Q: The target is a DUF1203 domain-containing protein: MTTPHPSTLRSTYLVHGTDPDQLETLRRSRIDHHGLPVQPFKDAAGDWPLRCCLADSRPGEMLAIIGWSPFPWNGAYRMSGPVVIHADGCPTAPNGALPPAFQERRQILRCYDGSHLQIYDLAVLVEPGDGLGAALDAIFADPRVELVQSFNVLAGCWSFTAARH

The starting nanobody, numbered sequentially along its chain, is: QVQLQESGGGLVQAGGSLRLSCAGSGRTFGIVTMAWFRQAPGKEREFVSSIDIISGSTVYRDSVKGRFTIARDNAANAVYLQMNSLKPEDTAVYYCAARDYFTDRRYWGQGTQVTVSS

The predicted pose of the binder on its target:
Amino acid sequence: MTTPHPSTLRSTYLVHGTDPDQLETLRRSRIDHHGLPVQPFKDAAGDWPLRCCLADSRPGEMLAIIGWSPFPWNGAYRMSGPVVIHADGCPTAPNGALPPAFQERRQILRCYDGSHLQIYDLAVLVEPGDGLGAALDAIFADPRVELVQSFNVLAGCWSFTAARH
Amino acid sequence: QVQLQESGGGLVQAGGSLRLSCAGSGRTFGIVTMAWFRQAPGKEREFVSSIDIISGSTVYRDSVKGRFTIARDNAANAVYLQMNSLKPEDTAVYYCAARDYFTDRRYWGQGTQVTVSS
């Protein structure tokens, strides 16, 4: 069988970077989610982790460091912090799948329900070798989960969102 | 899914005003952006205005800035476009668009005609 069975016990998710329409509004307004001006710069060295496309930058690209909230809702648990984006638009778009390069990254996953509250007993540290895909599959087997935010462990920066689909 | 219905279009004299409405129905809780586009006969569809539903940020195409205002009513799952000081070049079919975060798709309304006579 090449397709999954319909099941009330399992759901599909999509992986997001920064939402492209929210980001386009930010690019046009030139004001970030902290109310500060967007200040583009030319990347000399490359290898900035970009959240608009979930890839690394190349030398010579125009980038911006912006304040961003990756939550598709307001509320007390809505957090914001720094991300790096292509200042004028991305050459590629994410396809909704977990990028293969992310599979072995060390991440803290925080889970949120349909009332926009954190589900604390599902929060998990994923080590290299555990696999982010497997961790996300296990998390989304719980029907309470609507959204997962992934954070870098020591730096604490948001890296991507997984949303129930 | 999300379904969008525009209303409020019509015929108006230059210098007049119209207020367009876009009401969303269906699974609307994931909408993060709503926008207005327009298309005149023989021309490509063009951006008019957008609002980020989450942050509240708004933007406008330069030719309508100061004349048009986009506003939201989250309780009604609706956005409005107040169009003042209308010009004949504003004549177009106006389309509402919304982006749903969870489906990762943009949805479009059927459009409403705005005609500005000189």
């Amino acid at each position: 069988m090449t397709t999954p069975h319909p099941s009330t016990l399992r759901s599909t998710y999509l992986v997001h970077g920064t939402d492209p329409d929210q980001l386009e509004t930010l690019r046009r307004s030139r004001i970030d989610h902290h109310g500060l001006p967007v200040q583009p710069f030319k990347d000399a060295a490359g290898d900035w982790p970009l959240r608009c496309c979930l890839a690394d930058s190349r030398p010579g690209e125009m980038l911006a460091i912006i304040g961003w909230s990756p939550f598709p809702w307001n509320g007390a648990y809505r957090m914001s912090g720094p991300v790096v984006i292509h200042a004028d638009g991305c050459p590629t778009a994410p396809n909704g799948a977990l990028p293969p390069a992310f599979q072995e990254r060390r991440q803290i996953l925080r889970c949120y329900d349909g009332s926009h509250l954190q589900i604390y007993d599902l929060a998990v540290l994923v080590e290299p070798g555990d696999g982010l895909g497997a961790a996300l599959d296990a998390i989304f087997a719980d029907p309470r989960v609507e959204l997962v935010q992934s954070f870098n462990v020591l730096a604490g920066c948001w890296s991507f969102t997984a949303a129930r689909h | 899914q999300v379904q969008l219905q525009e209303s409020g279009g019509g015929l108006v004299q230059a210098g007049g005003s119209l207020r367009l409405s876009c009401a969303g129905s269906g699974r609307t809780f994931g909408i993060v952006t709503m926008a207005w586009f327009r298309q005149a006969p023989g021309k490509e569809r063009e951006f008019v205005s957008s609002i980020d539903i989450i942050s509240g940020s708004t933007v406008y195409r330069d030719s309508v800035k100061g004349r048009f205002t986009i506003a939201r009513d989250n309780a009604a799952n609706a956005v409005y476009l107040q169009m003042n000081s209308l010009k004949p070049e504003d004549t177009a079919v106006y389309y509402c668009a919304a982006r749903d975060y969870f489906t990762d798709r943009r949805y479009w309304g059927q459009g409403t005609q705005v005609t500005v006579s000189s």

A: The structures and binding effects discussed here, however plausible, are computed rather than measured.

Q: Is the T103S design predicted to bind better than the starting sequence, worse, or the same?

A: Better. Binder position 103, in CDR3, only grazes the target's Leu14 and His165, whether it holds threonine or serine. Removing the methyl group may ease the loop's fit, but the contacts don't explain the gain. This design becomes the parent sequence.

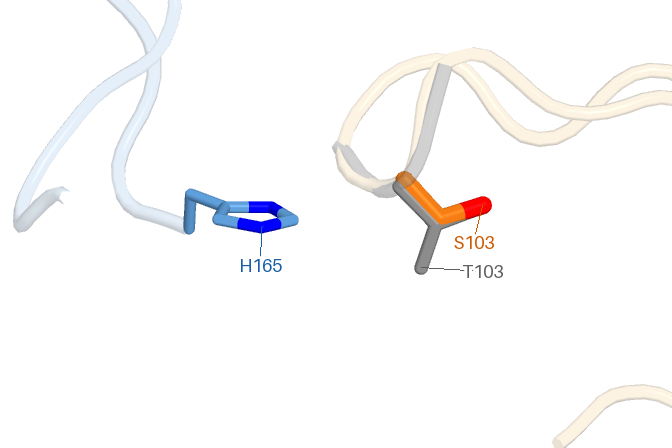
T103S near target His165, with the old side chain in gray, the new one in orange and the target in blue. Dashes in these pictures mark polar contacts in a single prediction; the text follows the consensus of the predictions, so the two can differ.

Q: Would adding I54R improve our hit against the target?

A: No, it is a large predicted setback. The binder's Ile54, in CDR2, nestles against target Pro72, Trp73 and Arg78, and its backbone hydrogen-bonds to Asn74. With arginine, no reliable complex emerges. A long, positive side chain probably suits neither this largely nonpolar patch nor the neighboring charge of Arg78. Ile54 stays.

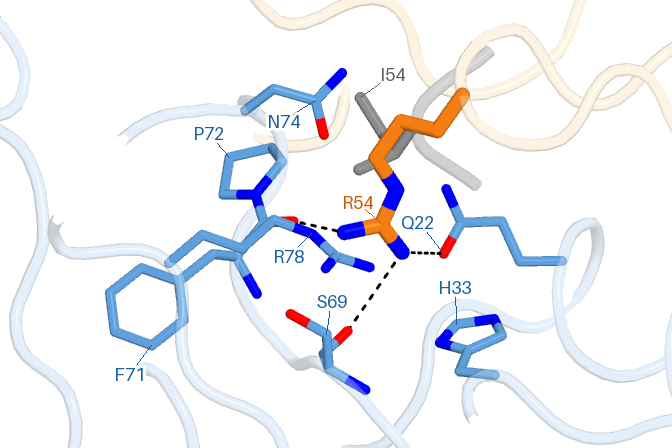
I54R with target Gln22, Pro72, Asn74 and Arg78.

Q: What's the binding verdict on V59R?

A: Unfavorable: much weaker predicted binding. The binder's Val59, in CDR2, rests against Thr25, Arg28 and Ser29 on a target helix. The arginine design has no dependable placement, plausibly because it pushes bulk and charge into a tight space beside Arg28. The mutation is dropped.

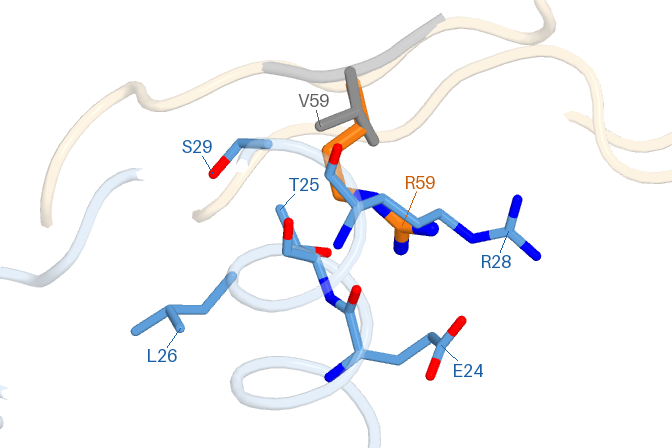
V59R overlaid on the parent's pose, with target Thr25, Arg28 and Ser29.

Q: How does binding shift, if at all, with V59A?

A: It shifts upward in the prediction. Alanine keeps valine's contacts with target Thr25 and Arg28 while giving up Ser29. Touching less can still mean fitting better: a lone methyl group may let the binder settle more comfortably against the helix. The parent sequence now carries T103S/V59A.

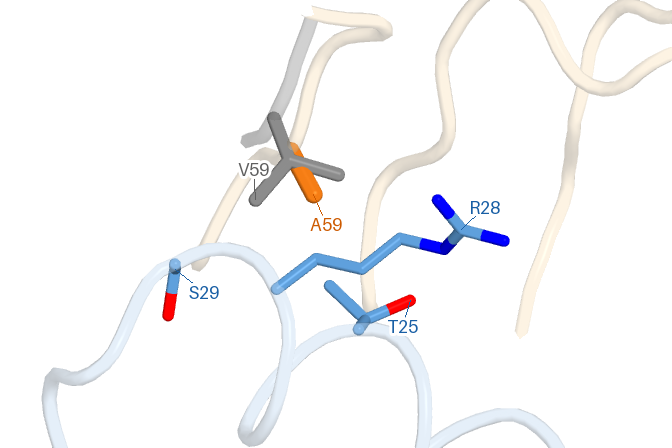
V59A beside target Thr25, Arg28 and Ser29.

Q: How would F102L change the interaction?

A: It is expected to weaken it. The binder's Phe102, in CDR3, lies against target Pro72, Trp73 and Ala163. Leucine retains only Ala163, though its backbone gains a hydrogen bond to target His16.

Nearby, binder Tyr101 loses touch with Ala163 but hydrogen-bonds to the target's Thr161 and Gly17 backbone. Binder Val32 reaches target Asp19, while binder Asp104 escapes that residue's like charge. These gains apparently cannot replace an aromatic ring against proline and tryptophan, so Phe102 stays.

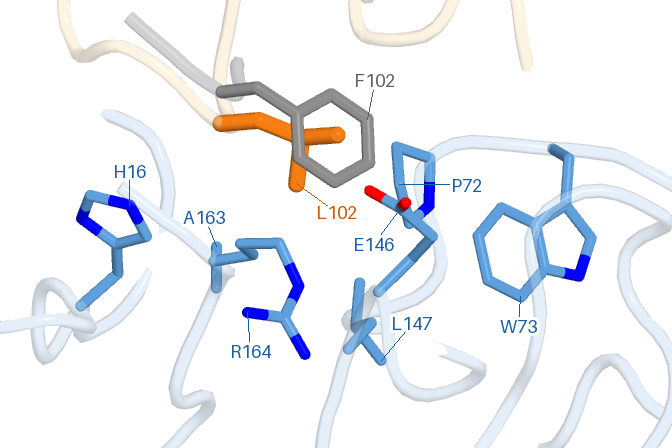
F102L with target His16, Pro72, Trp73 and Ala163.

Q: How does V32Y look for binding?

A: Poor; predicted binding deteriorates sharply. The binder's Val32, in CDR1, fits against target Gln22 and Pro72. Tyrosine leaves the complex without a trustworthy arrangement, suggesting that its ring is too large for that space. The parent sequence keeps valine.

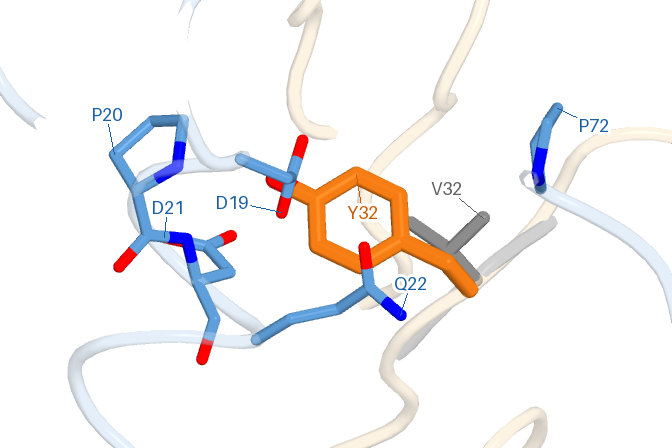
V32Y overlaid on the parent's pose, with target Asp19, Gln22 and Pro72.

Q: Is F102V better, worse, or the same as the parent sequence?

A: Worse, by prediction. Valine gives up the ring's contacts with target Pro72, Trp73 and Ala163, and merely brushes Leu14, Arg164 and His165. Binder Tyr101 also loses its backbone hydrogen bond to target His16 and its contact with Asp19. Being hydrophobic seems insufficient without phenylalanine's reach and flat face, and valine is not kept.

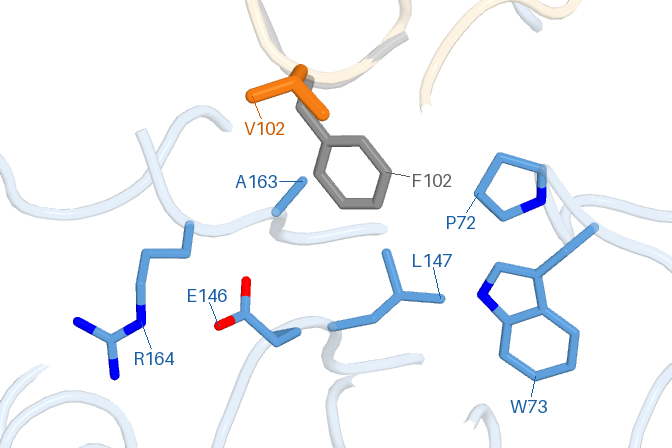
F102V with target Pro72, Trp73, Ala163 and Arg164.

Q: Would swapping the parent sequence for the S57H design be an improvement?

A: No, it is predicted to be a lateral change. The binder's Ser57, in CDR2, hardly meets target Thr25. Histidine reaches target Ile31, but binder Phe102 loses contact with target Trp73. The changes may offset each other, or both may matter little. Ser57 remains.

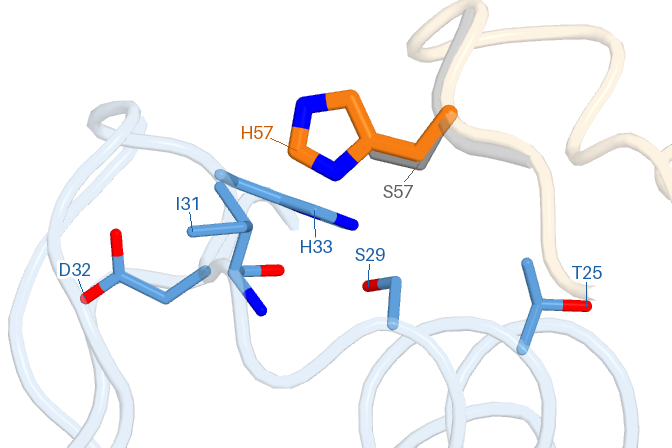
S57H near target Thr25 and Ile31.

Q: What's the verdict on S55L?

A: Unfavorable: weaker computed binding. The binder's Ser55, in CDR2, just skims target His33 and Arg78. Leucine presses against His33, but binder Ile54 loses target Arg78, and binder Phe102 loses target Trp73. Nonpolar bulk at this polar edge may displace more useful contacts, so the mutation is set aside.

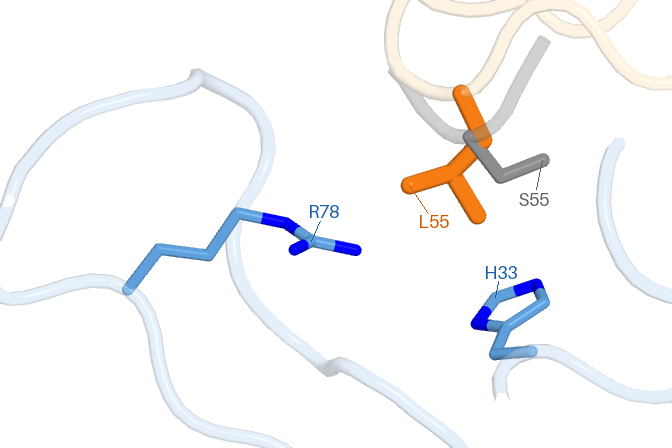
S55L beside target His33 and Arg78.

Q: Does binding shift with A59E?

A: It shifts far downward in the prediction. The binder's Ala59 sits against target Thr25 and Arg28, and although glutamate could in principle pair with that arginine, no credible complex results. With both charges faring badly here, limited room or the cost of burying a charge is a likelier explanation than its sign. Ala59 stays.

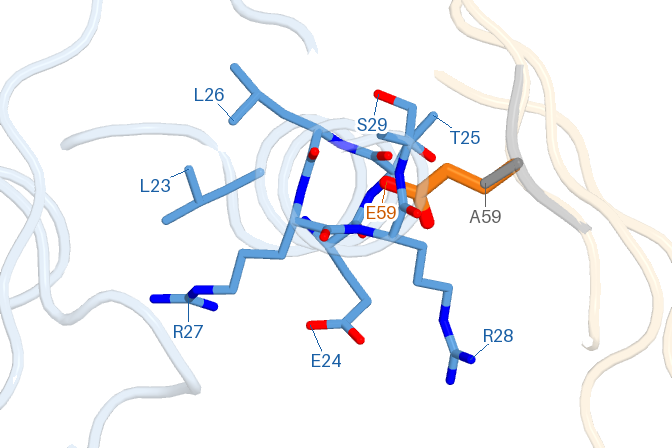
A59E overlaid on the parent's pose, with target Thr25, Arg28 and Ser29.

Q: What would T58S do to the interaction?

A: It likely wouldn't change it, according to the prediction. Threonine and serine at this CDR2 position both make only glancing contact with target Thr25 and Ser29. Binder Phe102 gains a backbone hydrogen bond to target His165 and loses contact with Trp73. The methyl group seems dispensable, but the parent sequence is unchanged.

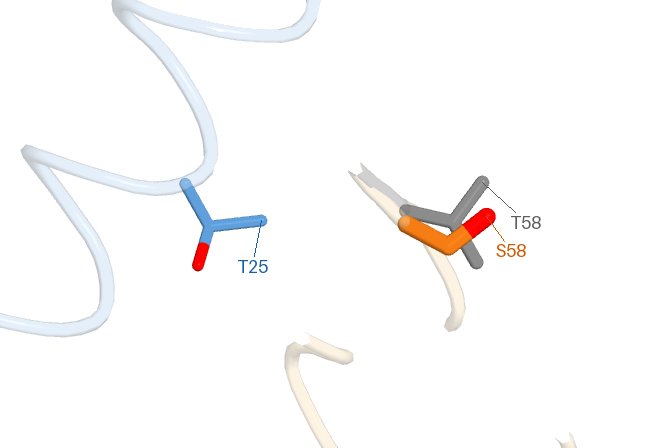
T58S near target Thr25.

Q: How does D52P look?

A: Poor; modelled binding falls steeply. The binder's Asp52, in CDR2, both touches and hydrogen-bonds to target Gln22. With proline, the binder's position becomes uncertain. Proline's side chain cannot make that bond, and its ring constrains the backbone, so either effect could be responsible. Asp52 is retained.

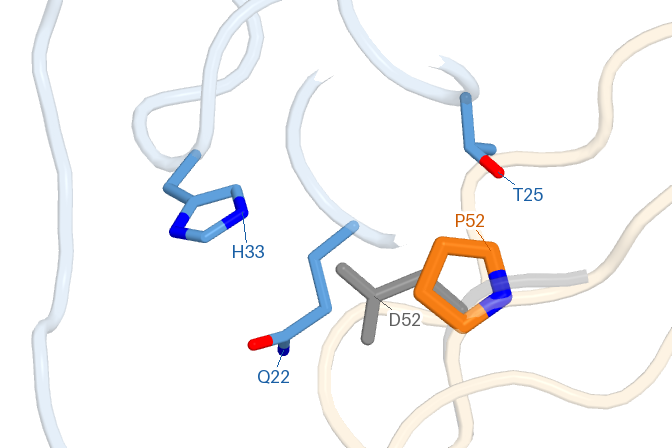
D52P overlaid on the parent's pose, with target Gln22, Thr25 and His33.

Q: Does R99T come out better, worse, or the same?

A: Much worse in predicted binding. The binder's Arg99, in CDR3, forms a salt bridge with target Asp19 and lies along Pro20 and Asp21. The threonine design docks differently, with position 99 only grazing target Leu154. Arginine's length and charge appear to anchor the binder on this acidic stretch, and it stays.

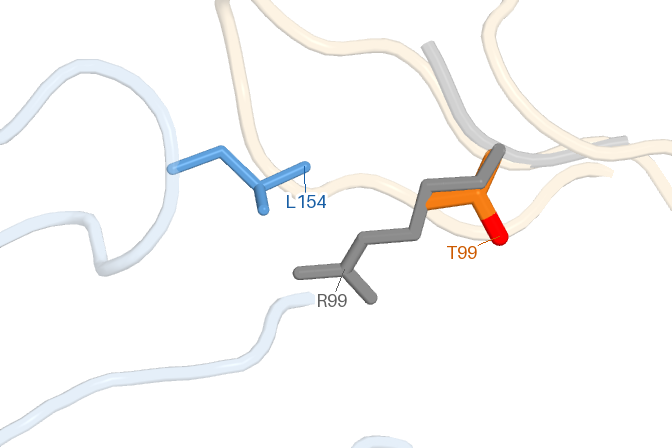
R99T with target Leu154, showing the old binder overlaid on the new pose.

Q: Would R106S improve on the parent sequence?

A: No, it is expected to be a major setback. The binder's Arg106, also in CDR3, makes a salt bridge with target Asp21. Short, neutral serine cannot replace it, and no convincing complex forms. This suggests that each of the two target aspartates needs its positive partner. Arg106 is kept.

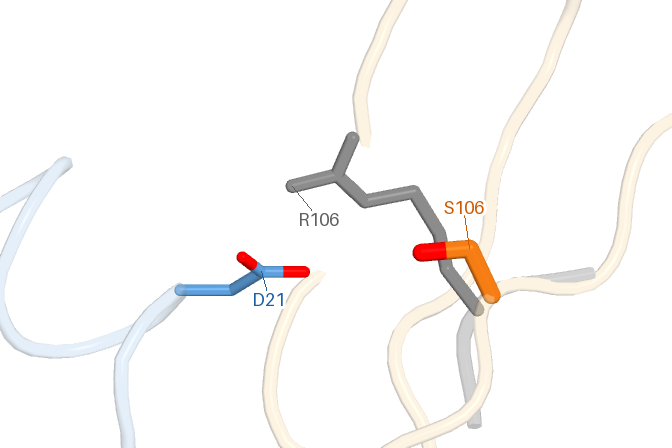
R106S overlaid on the parent's pose, with target Asp21.

Q: What's the binding verdict on I54S?

A: Unfavorable: weaker predicted binding. Serine hydrogen-bonds to target Gln22 but abandons isoleucine's contacts with Pro72, Trp73 and Arg78, along with the backbone bond to Asn74. Binder Asp52 gains a hydrogen bond to target His33. Binder Tyr101 gains one to the target's Pro70 backbone and trades Ala163 for Leu147. The added polar bonds seem a poor exchange for nonpolar packing, so Ile54 remains.

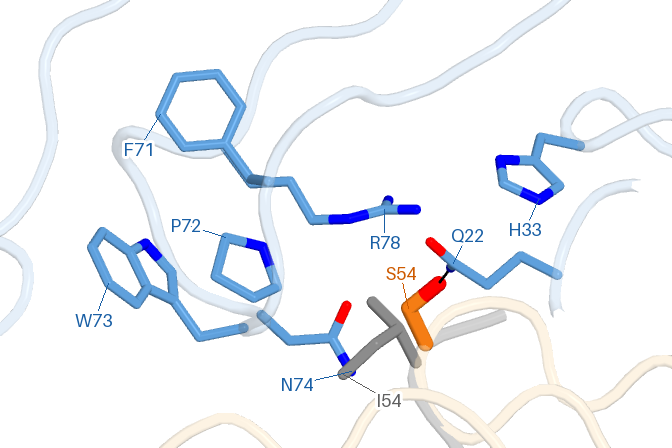
I54S with target Gln22, Pro72, Trp73, Asn74 and Arg78.

Q: How does binding shift, if at all, with I54V?

A: It doesn't shift appreciably in the prediction. Valine preserves the packing against target Pro72, Trp73 and Arg78 and the backbone bond to Asn74. A branched hydrophobic side chain seems to be what counts, with isoleucine's extra carbon optional. The parent sequence stays as it is.

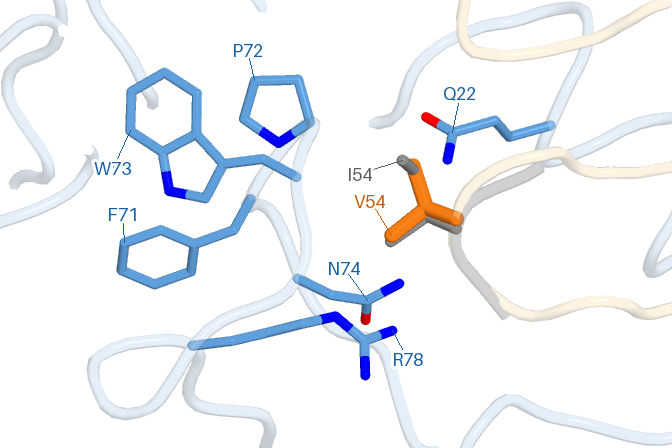
I54V with target Pro72, Trp73, Asn74 and Arg78.

Q: How would F102A change the interaction?

A: It would weaken it, as computed. Alanine loses target Pro72, Trp73 and Ala163, coming only lightly against Leu14, Arg164 and His165, and binder Tyr101 loses target Asp19. Like leucine and valine, it apparently cannot span the surface the ring covers. Phe102 stays.

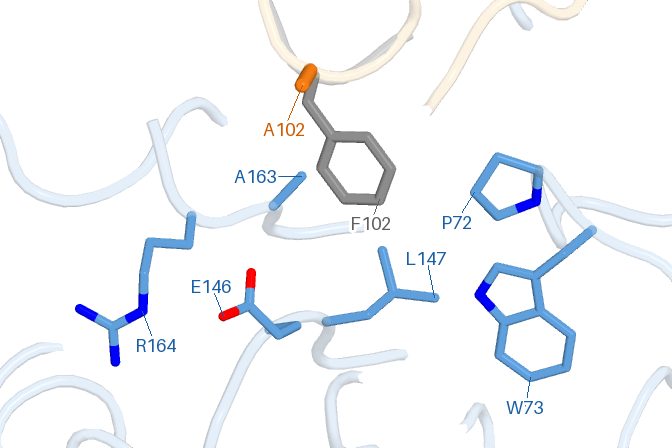
F102A with target Pro72, Trp73, Ala163 and Arg164.

Q: How does S55N look for binding?

A: Unremarkable, with predicted binding about unchanged. Where serine only skims target His33 and Arg78, asparagine hydrogen-bonds to His33. A polar group seems better tolerated here than leucine, but an exposed hydrogen bond may do little more than replace one to water. Ser55 remains.

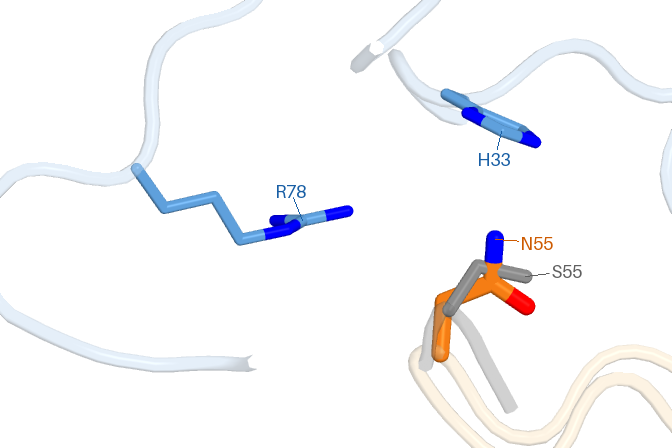
S55N beside target His33 and Arg78.

Q: Which design is best overall?

A: The T103S/V59A design, which has a confidently modelled interface and is predicted to bind far better than the start. Its sequence is: QVQLQESGGGLVQAGGSLRLSCAGSGRTFGIVTMAWFRQAPGKEREFVSSIDIISGSTAYRDSVKGRFTIARDNAANAVYLQMNSLKPEDTAVYYCAARDYFSDRRYWGQGTQVTVSS

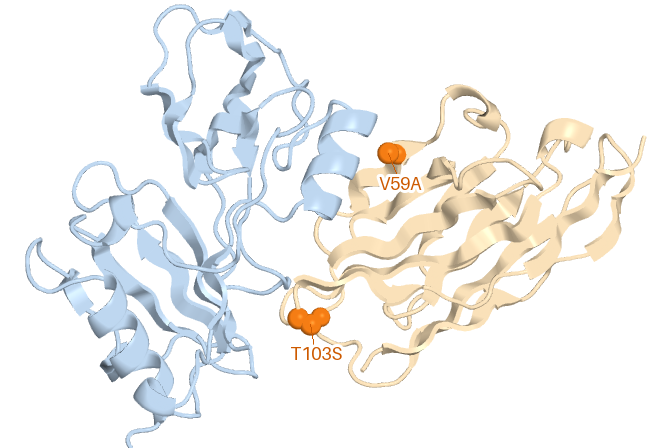
The whole final complex, with the target in pale blue, the binder in pale orange and the mutated side chains as orange spheres.

Q: What does this target want from a binder?

A: The predictions favor long, positive side chains at binder positions 99 and 106, facing target Asp19 and Asp21. Around target Pro72 and Trp73, they favor an aromatic ring at binder position 102, isoleucine or valine at 54, and compact valine at 32. Against the target helix, they favor binder Asp52 bonding to Gln22 and a small alanine at 59. Serine is preferred to threonine at 103, for unclear reasons.

Binder Tyr101 also spreads across target His16, Asp19, Pro72, Thr161 and Ala163, while binder Thr33, Phe47 and Ser50 meet the helix, though no mutation tests their importance.

The predictions argue against bulk at binder position 32, long charged side chains at 59, arginine or serine at 54, proline at 52, leucine at 55, and removing either salt bridge or the ring at 102. Extra contacts at the edges, as at 55 and 57, bring no predicted gain, so preserving the central packing and charge pairs comes first.